Mutating an antibody Fv against a GyrI-like protein

Our target is a GyrI-like domain-containing protein from Bacillota.

Target sequence: MESGKYLTFLIPHTTDAVQTAWKMCFSELEKLGYLFDKSRPIMERYRKTFVDRHYCELCVPILQFGFELLS

Starting Fv, numbered sequentially along each chain: VH: QVQLQESGPGLVAPSQSLSITCTVSGFSLTYDGVNWVRQPPGKGLEWLGMIWSDGKTSYNSALKSRLSISKDNSKSQVFLKMNSLHTDDTARYYCARETKQGFDYWGQGTTLTVSS VL: DIVLTQSPASLSASVGETVTITCRASGNVRYVLAWYQQKQGKSPQLLVYYADNLADGVPSRFSGSGSGTQYSLKINSLQPEDFGSYYCQHDYRLPSTFGGGTKLEIK

A model of the two together, with the target as the first chain:
């Protein structure tokens, strides 16, 4: 996982939920005022603390806009 | 209203260098990135590279050794430079605004002809 | 690099017909696929972004769809102003690449 800012989504660890998160993540970034950073990959992350509770993470890299996060 | 306009030399000899200026208005280069795309006559679109709002650059790997992109935020200008021109570099050169909606605004393009 | 293959390369259709243009990617582009229209002598104009969102001012007769490596642009009830060239583009990761284009001509 490359360094930098990410917006991380906690999602149910099922095929359908993961697929939905991939489709909806860009809409969610827009709602929150973030821009996708296409220089870094979107990553699925499987940490034990979440997988044990049937969750996983979708980590979407975002551009660093200190002043633009409020617009 | 967002506008981008390219200006360049028009005709350049092979082995020489190209410099094209993209002048923007209606948005700030500190907020949005700018992409460069070219189109040879009668052919498709080829992405050349981009400059992010923070000044980072990325280039098409096939052309990286010959390309340089820079900007002047205060003048609202983005610059494309290309060295060692070939006749194959003959094309219309566009700049386009980078946004979450894709390349939503394009300049009208400027034609470069590389010929002796 | 992700290569985008458009089909067909050219297409003839009549006003009022419905056409579909396809774009196949050599790797998963995760819905980060746009469609552009380019009329003769003009710059490209954004039609669709993120696979299925219409850009502002684009008529609802245009629609995008797809996922993974397979995407489509559909134009319902063709109008005279719809003839021109169409390009798909992925912007999922660098380098961004364009499809080879589809020329839509009046029959």
């Amino acid at each position: 996982m490359e360094s930098g800012k990410y917006l991380t989504f906690l999602i149910p660890h099922t095929t359908d939920a993961v697929q939905t998160a991939w489709k909806m993540c860009f809409s969610e970034l827009e709602k929150l005022g973030y821009l996708f950073d296409k220089s870094r990959p979107i990553m699925e992350r499987y940490r034990k603390t979440f997988v044990d509770r049937h969750y996983c993470e979708l980590c979407v890299p975002i551009l660093q806009f200190g002043f633009e996060l409020l617009s | 209203q967002v506008q981008l306009q390219e200006s360049g030399p028009g005709l350049v000899a092979p082995s020489q260098s190209l410099s094209i200026t993209c002048t923007v208005s209606g948005f700030s280069l500190t907020y949005d990135g700018v992409n460069w795309v070219r189109q040879p006559p009668g052919k498709g679109l080829e992405w050349l590279g981009m400059i992010w709002s923070d000044g980072k650059t990325s280039y098409n790997s096939a052309l990286k050794s010959r390309l340089s992109i820079s900007k002047d935020n205060s003048k609202s200008q983005v610059f494309l430079k290309m060295n060692s021109l070939h006749t194959d570099d003959t094309a219309r050169y566009y700049c386009a605004r980078e946004t979450k909606q894709g390349f939503d605004y394009w300049g009208q393009g400027t034609t470069l002809t590389v010929s002796s | 690099d992700i290569v985008l293959t458009q089909s067909p390369a050219s297409l003839s259709a009549s006003v009022g017909e419905t056409v579909t243009i396809t774009c196949r990617a050599s790797g998963n582009v995760r819905y980060v696929l746009a469609w552009y229209q380019q009329k003769q002598g003009k710059s490209p104009q954004l039609l669709v972004y993120y696979a299925d969102n219409l850009a502002d001012g684009v008529p609802s007769r245009f629609s995008g769809s797809g996922s993974g490596t397979q995407y489509s642009l559909k134009i319902n009830s063709l109008q005279p102003e719809d003839f021109g060239s169409y390009y798909c583009q992925h912007d999922y990761r660098l380098p961004s690449t364009f499809g080879g284009g589809t020329k839509l001509e009046i029959k």

Every structure and outcome we discuss is computed by a model, and none is measured.

In round one, the variant with light Y50N in CDR-L2, and light Y92M and R93Y in CDR-L3, shows a predicted loss in affinity against the starting design, our baseline. Neither design settles into a reliable pose, so we have no contacts to explain the loss.

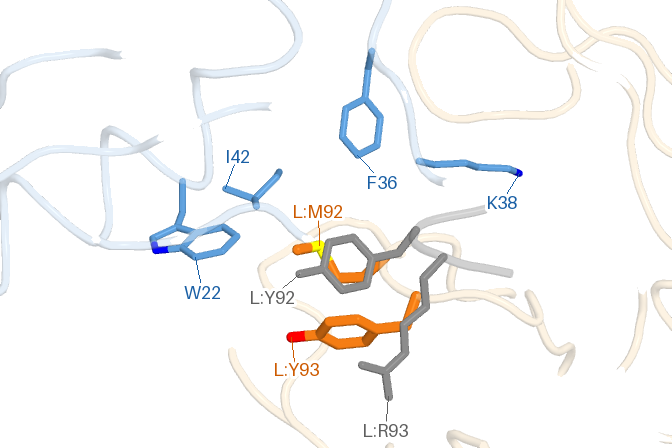
Light Y92M and R93Y with target Trp22, Phe36, Lys38 and Ile42; in close-ups, old side chains are gray, new ones orange and target residues blue. Throughout, dashed lines are the polar contacts of just the one model drawn; the discussion ignores those that don't recur across predictions.

In round two, the binder bearing heavy W52N in CDR-H2, heavy K100L in CDR-H3 and light R30H in CDR-L1 underperforms the baseline in the model. Its placement is again uncertain, which tells us little about any one mutation.

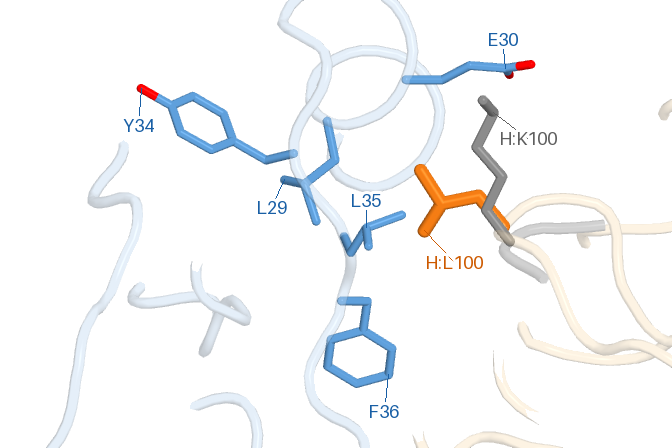
Heavy K100L with target Leu29, Glu30, Tyr34, Leu35 and Phe36.

Round three pairs light Y50R with light Y92L, and the binder is predicted to engage the target far more tightly than the baseline does. Now we have a credible pose. Light Arg50 lies against Phe26 and forms a salt bridge with Glu30, both on a target helix. Arginine suits such a spot, with a long stem for the ring and a positive tip for the acid. Light Leu92 only grazes target Phe36, Lys38 and Ile42. Arg50 looks the likelier contributor, though we cannot separate them. This pair becomes the baseline.

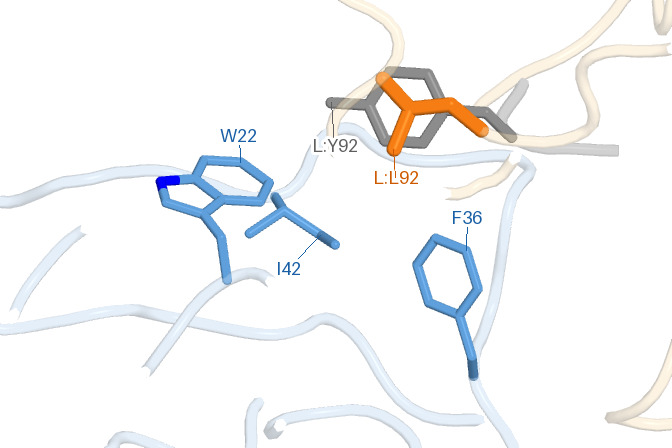
Light Y92L with target Trp22, Phe36 and Ile42.

Once heavy N35D in CDR-H1 and light Y31F in CDR-L1 are introduced in round four, predicted binding weakens. Heavy Asp35 makes a salt bridge to target Lys38, which the asparagine hardly reached. Light Phe31 stays against target Gln19 and Lys23, but loses the tyrosine's hydrogen bond to Gln19 and its packing on Trp22. So a new salt bridge does not guarantee a gain, and we keep the baseline.

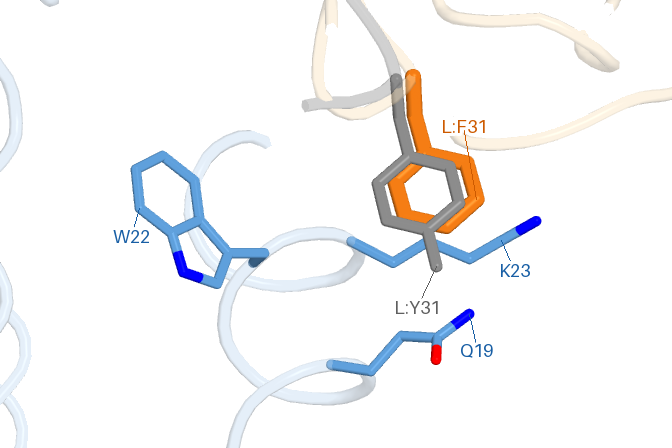
Light Y31F with target Gln19, Trp22 and Lys23.

Round five's variant, light D52I in CDR-L2 with light L92F, gives a large computed loss in affinity, and the pose becomes unreliable. Light Asp52 had a salt bridge to target Lys23, which isoleucine cannot make. The bulkier ring at light 92 may also fit poorly.

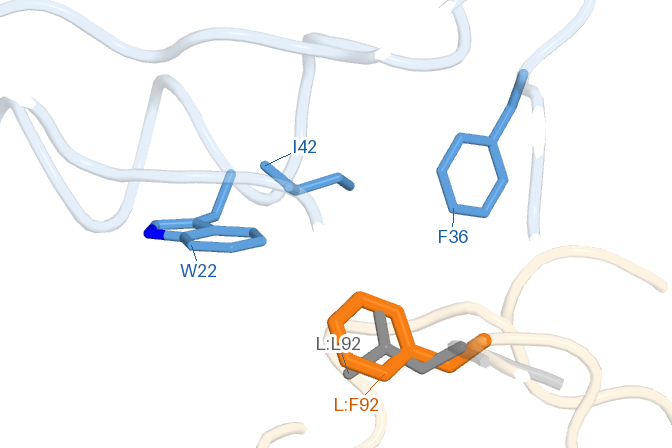
Light L92F with target Trp22, Phe36 and Ile42.

In round six, the binder bearing heavy K100L and light L94I in CDR-L3 is predicted to outperform the baseline. Heavy Lys100 packed only against target Glu30; leucine nestles among Phe26, Leu29, Glu30 and Phe36, a largely hydrophobic patch. Next door, heavy Gln101 gains a hydrogen bond to Glu30. Light Ile94 keeps target Lys38 but lets go of Ser39. Heavy Met50 also loses its packing on Lys38, and light Arg30 its salt bridge to target Glu44. The leucine plausibly outweighs these costs, although it did not rescue round two, with different partners and no settled pose. We carry both mutations forward.

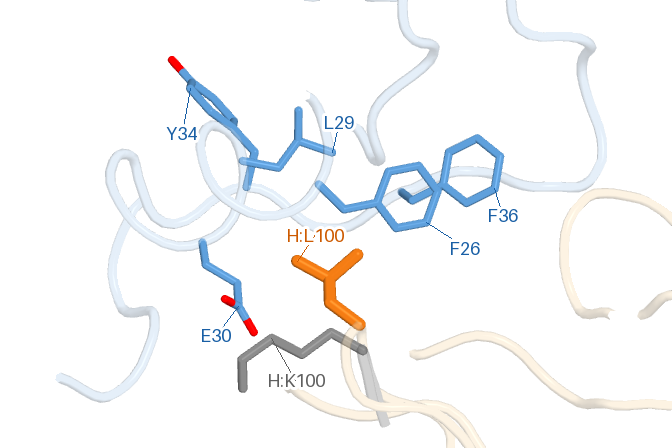
Heavy K100L with target Phe26, Leu29, Glu30, Tyr34 and Phe36.

With heavy W52N, heavy L100P and light I94L in round seven, the modelled binder holds the target less tightly than the baseline does. Heavy Trp52 covered target Asp37, Lys38, Ser39 and Leu63, while asparagine just brushes Leu63. Proline at heavy 100 touches target Glu30 and Leu35 but leaves Phe26, Leu29 and Phe36. Light Leu94 regains Ser39 and adds a backbone hydrogen bond to Lys38, which apparently cannot make up for the lost packing.

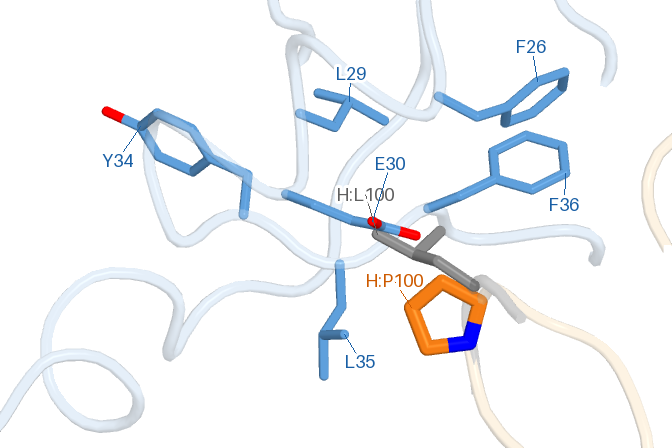
Heavy L100P with target Phe26, Leu29, Glu30, Tyr34, Leu35 and Phe36.

Once round eight introduces light D52W and R93W, we expect a far weaker binder, and the model cannot place it reliably. Light Arg93 had only a marginal contact with target Lys38, whereas light Asp52 paired with Lys23. As in round five, removing that acid accompanies a large loss, though the added bulk could also matter.

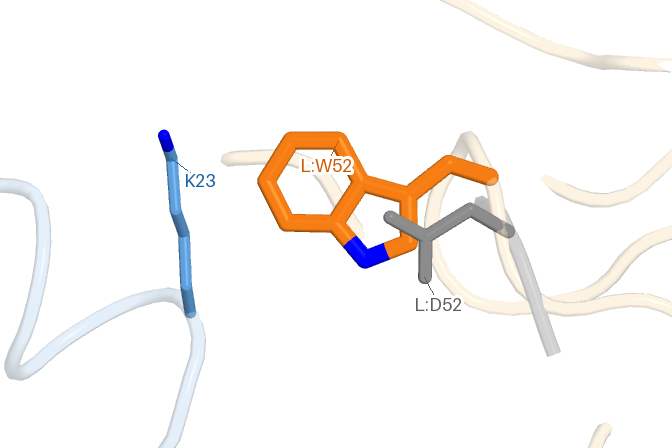
Light D52W with target Lys23.

Round nine's variant, heavy S58G in CDR-H2, heavy E98K in CDR-H3 and light L92V, shows a steep predicted drop in affinity and has no dependable pose. Heavy Ser58 and light Leu92 only skimmed the target, but heavy Glu98 formed a salt bridge with target Lys38. Putting a positive charge opposite that lysine is our main suspect.

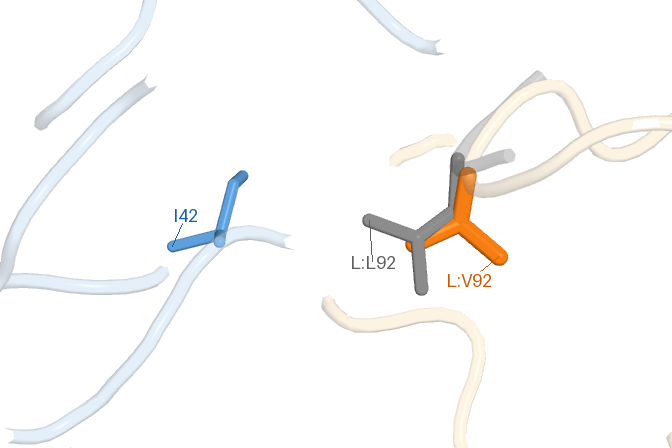
Light L92V, laid onto the baseline's pose, with target Ile42.

In round ten, the binder bearing heavy D54E in CDR-H2, light R30H and light Y31F does better than the baseline in the model. Heavy Asp54 had no stable contact, and the longer glutamate just reaches target Leu63 and Gln64. Light His30 packs against target Trp22, as the arginine did. Light Phe31 gives up the hydrogen bond to Gln19 but, unlike in round four, keeps its packing on Gln19, Trp22 and Lys23. Light Ile94 gains a backbone hydrogen bond to target Lys38 and a contact with Ser39. Both light mutations appeared earlier in losing combinations, so context seems to matter, and no single one earns the credit. All three join the baseline.

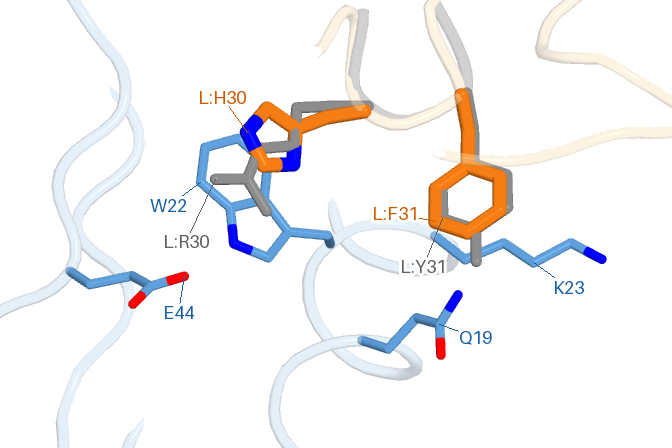
Light Y31F and R30H with target Gln19, Trp22, Lys23 and Glu44.

Round eleven changes CDR-H3 with heavy E98S, L100I and Q101S, and the binder is predicted to grip far less tightly than the baseline. The short serines lose heavy Glu98's salt bridge to target Lys38 and heavy Gln101's hydrogen bond to Glu30. Isoleucine keeps target Phe26 and Glu30 but misses Leu29 and Phe36, perhaps because it branches closer to the backbone than leucine. Light Ile94's backbone hydrogen bond goes too.

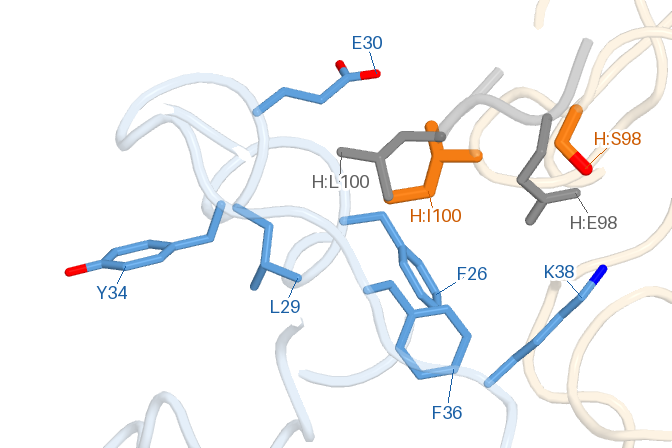
Heavy L100I and E98S with target Phe26, Leu29, Glu30, Tyr34, Phe36 and Lys38.

Once heavy M50Q in CDR-H2 and light H30M and F31E go in for round twelve, computed binding becomes much weaker, with no trustworthy pose. Heavy Met50 was barely in contact with target Lys38. The light mutations remove the rings resting on target Trp22, and glutamate is probably a poor substitute against that aromatic surface, even with Lys23 nearby.

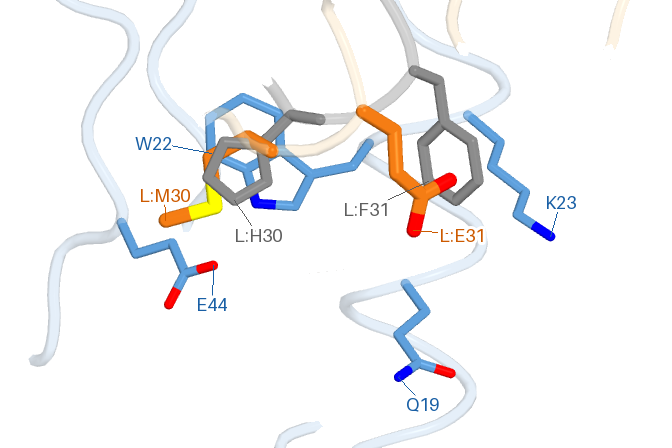
Light F31E and H30M with target Gln19, Trp22, Lys23 and Glu44.

In round thirteen, the variant with heavy G102R in CDR-H3 and light R93T loses predicted affinity. Light 93 only grazes target Lys38 either way. Heavy Arg102 makes a salt bridge to target Glu30, where glycine had no lasting contact. But heavy Leu100 slips off target Phe26 and Leu29, while heavy Gln101 moves onto Phe26 and Phe36. The loop seems to trade good hydrophobic packing for its new charge pair.

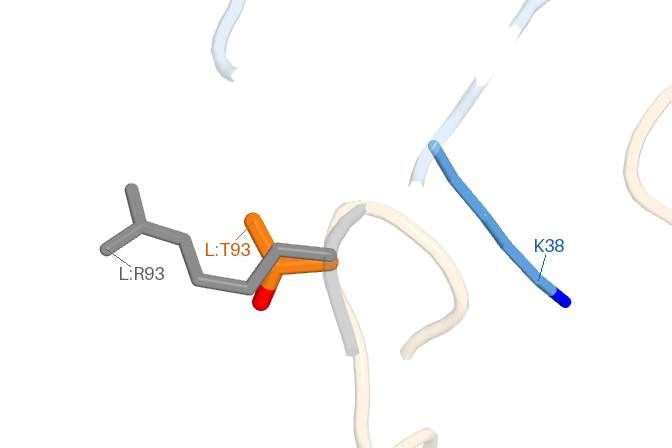
Light R93T with target Lys38.

In round fourteen, the binder bearing heavy Y31S in CDR-H1 and heavy W52N is predicted to perform about like the baseline, which we keep. Heavy 31 brushes target Leu35 before and after. Of the tryptophan's partners, heavy Asn52 retains only Leu63. Meanwhile heavy Asn35 gains a hydrogen bond to target Lys38, heavy Met50 packs against it, and heavy Glu54 settles onto Leu63, possibly compensating. So the tryptophan looks dispensable here, and W52N need not explain the losses in rounds two and seven.

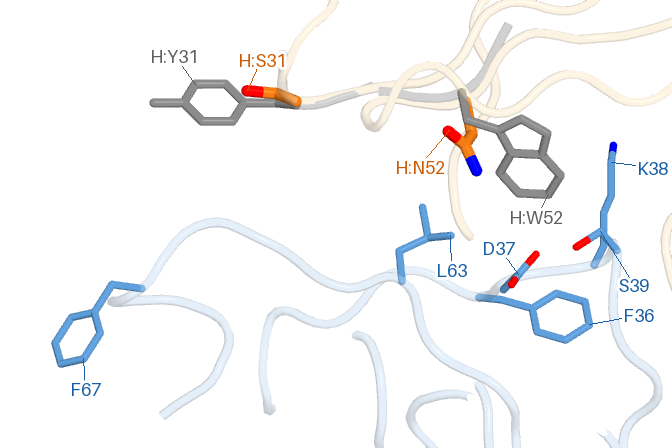
Heavy W52N and Y31S with target Phe36, Asp37, Lys38, Ser39, Leu63 and Phe67.

With heavy T99Y in CDR-H3 and light D91T in CDR-L3, round fifteen's binder engages the target less tightly than the baseline, by prediction. Light Asp91 packed against target Lys38 and formed a salt bridge with it; neutral threonine scarcely reaches it. Heavy 99 has no steady contact in either form, yet its neighbor Leu100 loses target Phe26, Leu29 and Phe36. Either disruption could account for the result.

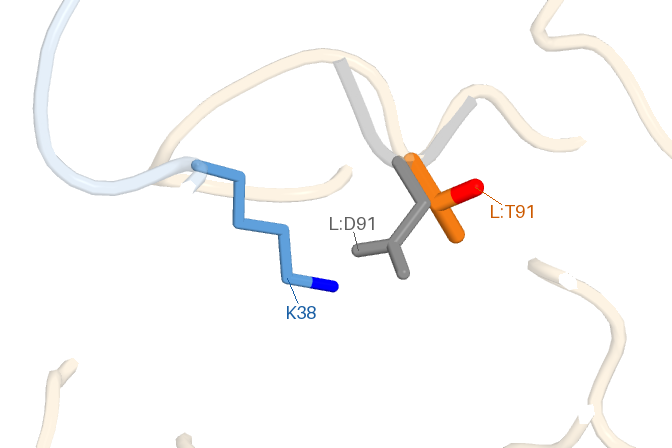
Light D91T with target Lys38.

Once light D52S, R93Y and I94L are introduced in round sixteen, the modelled binder is far weaker. Light Ser52 loses the salt bridge to target Lys23, and light Arg50 loses its own to Glu30. Light Leu94 stays against target Lys38 and Ser39 without the backbone hydrogen bond. New packing, light Tyr93 on target Pro41 and light Leu92 on Trp22, does not appear to compensate. Since even a small replacement for Asp52 accompanies a large loss, charge probably matters more there than size.

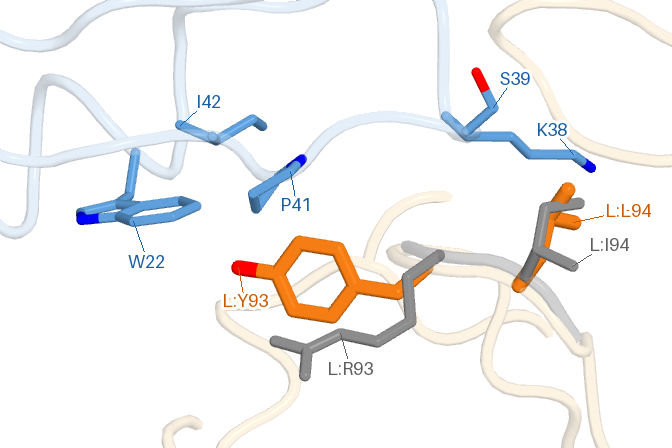
Light I94L and R93Y with target Trp22, Lys38, Ser39, Pro41 and Ile42.

Round seventeen's variant, heavy L100M with light H30I and D91W, shows a large predicted loss in affinity and cannot be placed with confidence. It alters the leucine in the hydrophobic patch, removes the ring against target Trp22, and swaps an acidic partner of target Lys38 for a bulky tryptophan. We cannot apportion the blame.

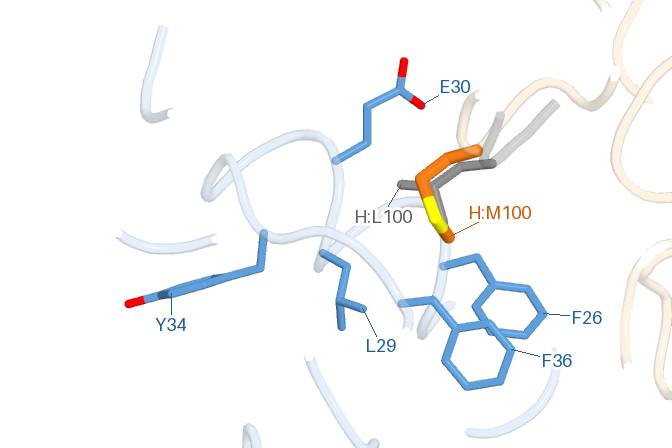
Heavy L100M with target Phe26, Leu29, Glu30, Tyr34 and Phe36.

Our best design is therefore the one from round ten, carrying heavy D54E and K100L, and light R30H, Y31F, Y50R, Y92L and L94I. It is predicted to bind far better than the start, with moderate confidence in the interface.

Its sequence: VH: QVQLQESGPGLVAPSQSLSITCTVSGFSLTYDGVNWVRQPPGKGLEWLGMIWSEGKTSYNSALKSRLSISKDNSKSQVFLKMNSLHTDDTARYYCARETLQGFDYWGQGTTLTVSS VL: DIVLTQSPASLSASVGETVTITCRASGNVHFVLAWYQQKQGKSPQLLVYRADNLADGVPSRFSGSGSGTQYSLKINSLQPEDFGSYYCQHDLRIPSTFGGGTKLEIK

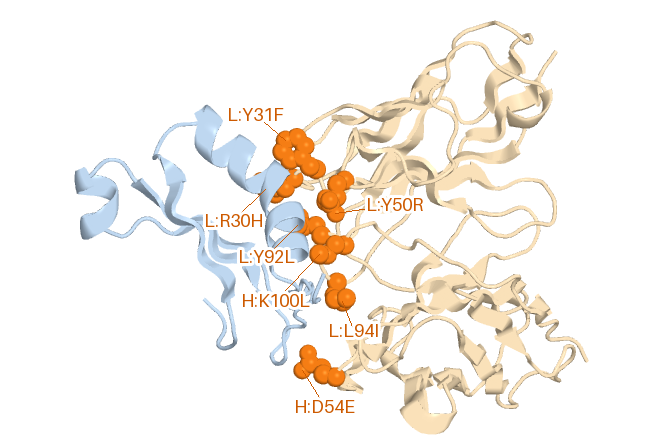
The final complex, with the target pale blue, the binder pale orange and side chains that differ from the start as orange spheres.

So what does this target want? Remembering that our mutations always come in groups, the predictions favor matched charges around a hydrophobic patch. They favor acids at heavy 98 and light 91 for target Lys38, aspartate at light 52 for target Lys23, and arginine at light 50 for target Phe26, Ser27 and Glu30. They favor leucine at heavy 100 against target Phe26, Leu29 and Phe36, with heavy Gln101 hydrogen-bonding to Glu30.

Around that core, light His30 and Phe31 lay rings on target Trp22, and light Val32 packs against Phe26. Light Ile94 and the apparently replaceable heavy Trp52 hold the target loop at Lys38 and Ser39, while heavy Lys56 pairs with target Asp37. The predictions argue against neutralizing or reversing the acids that face the target's lysines, and against CDR-H3 changes that pull Leu100 from its patch, even in exchange for a new salt bridge.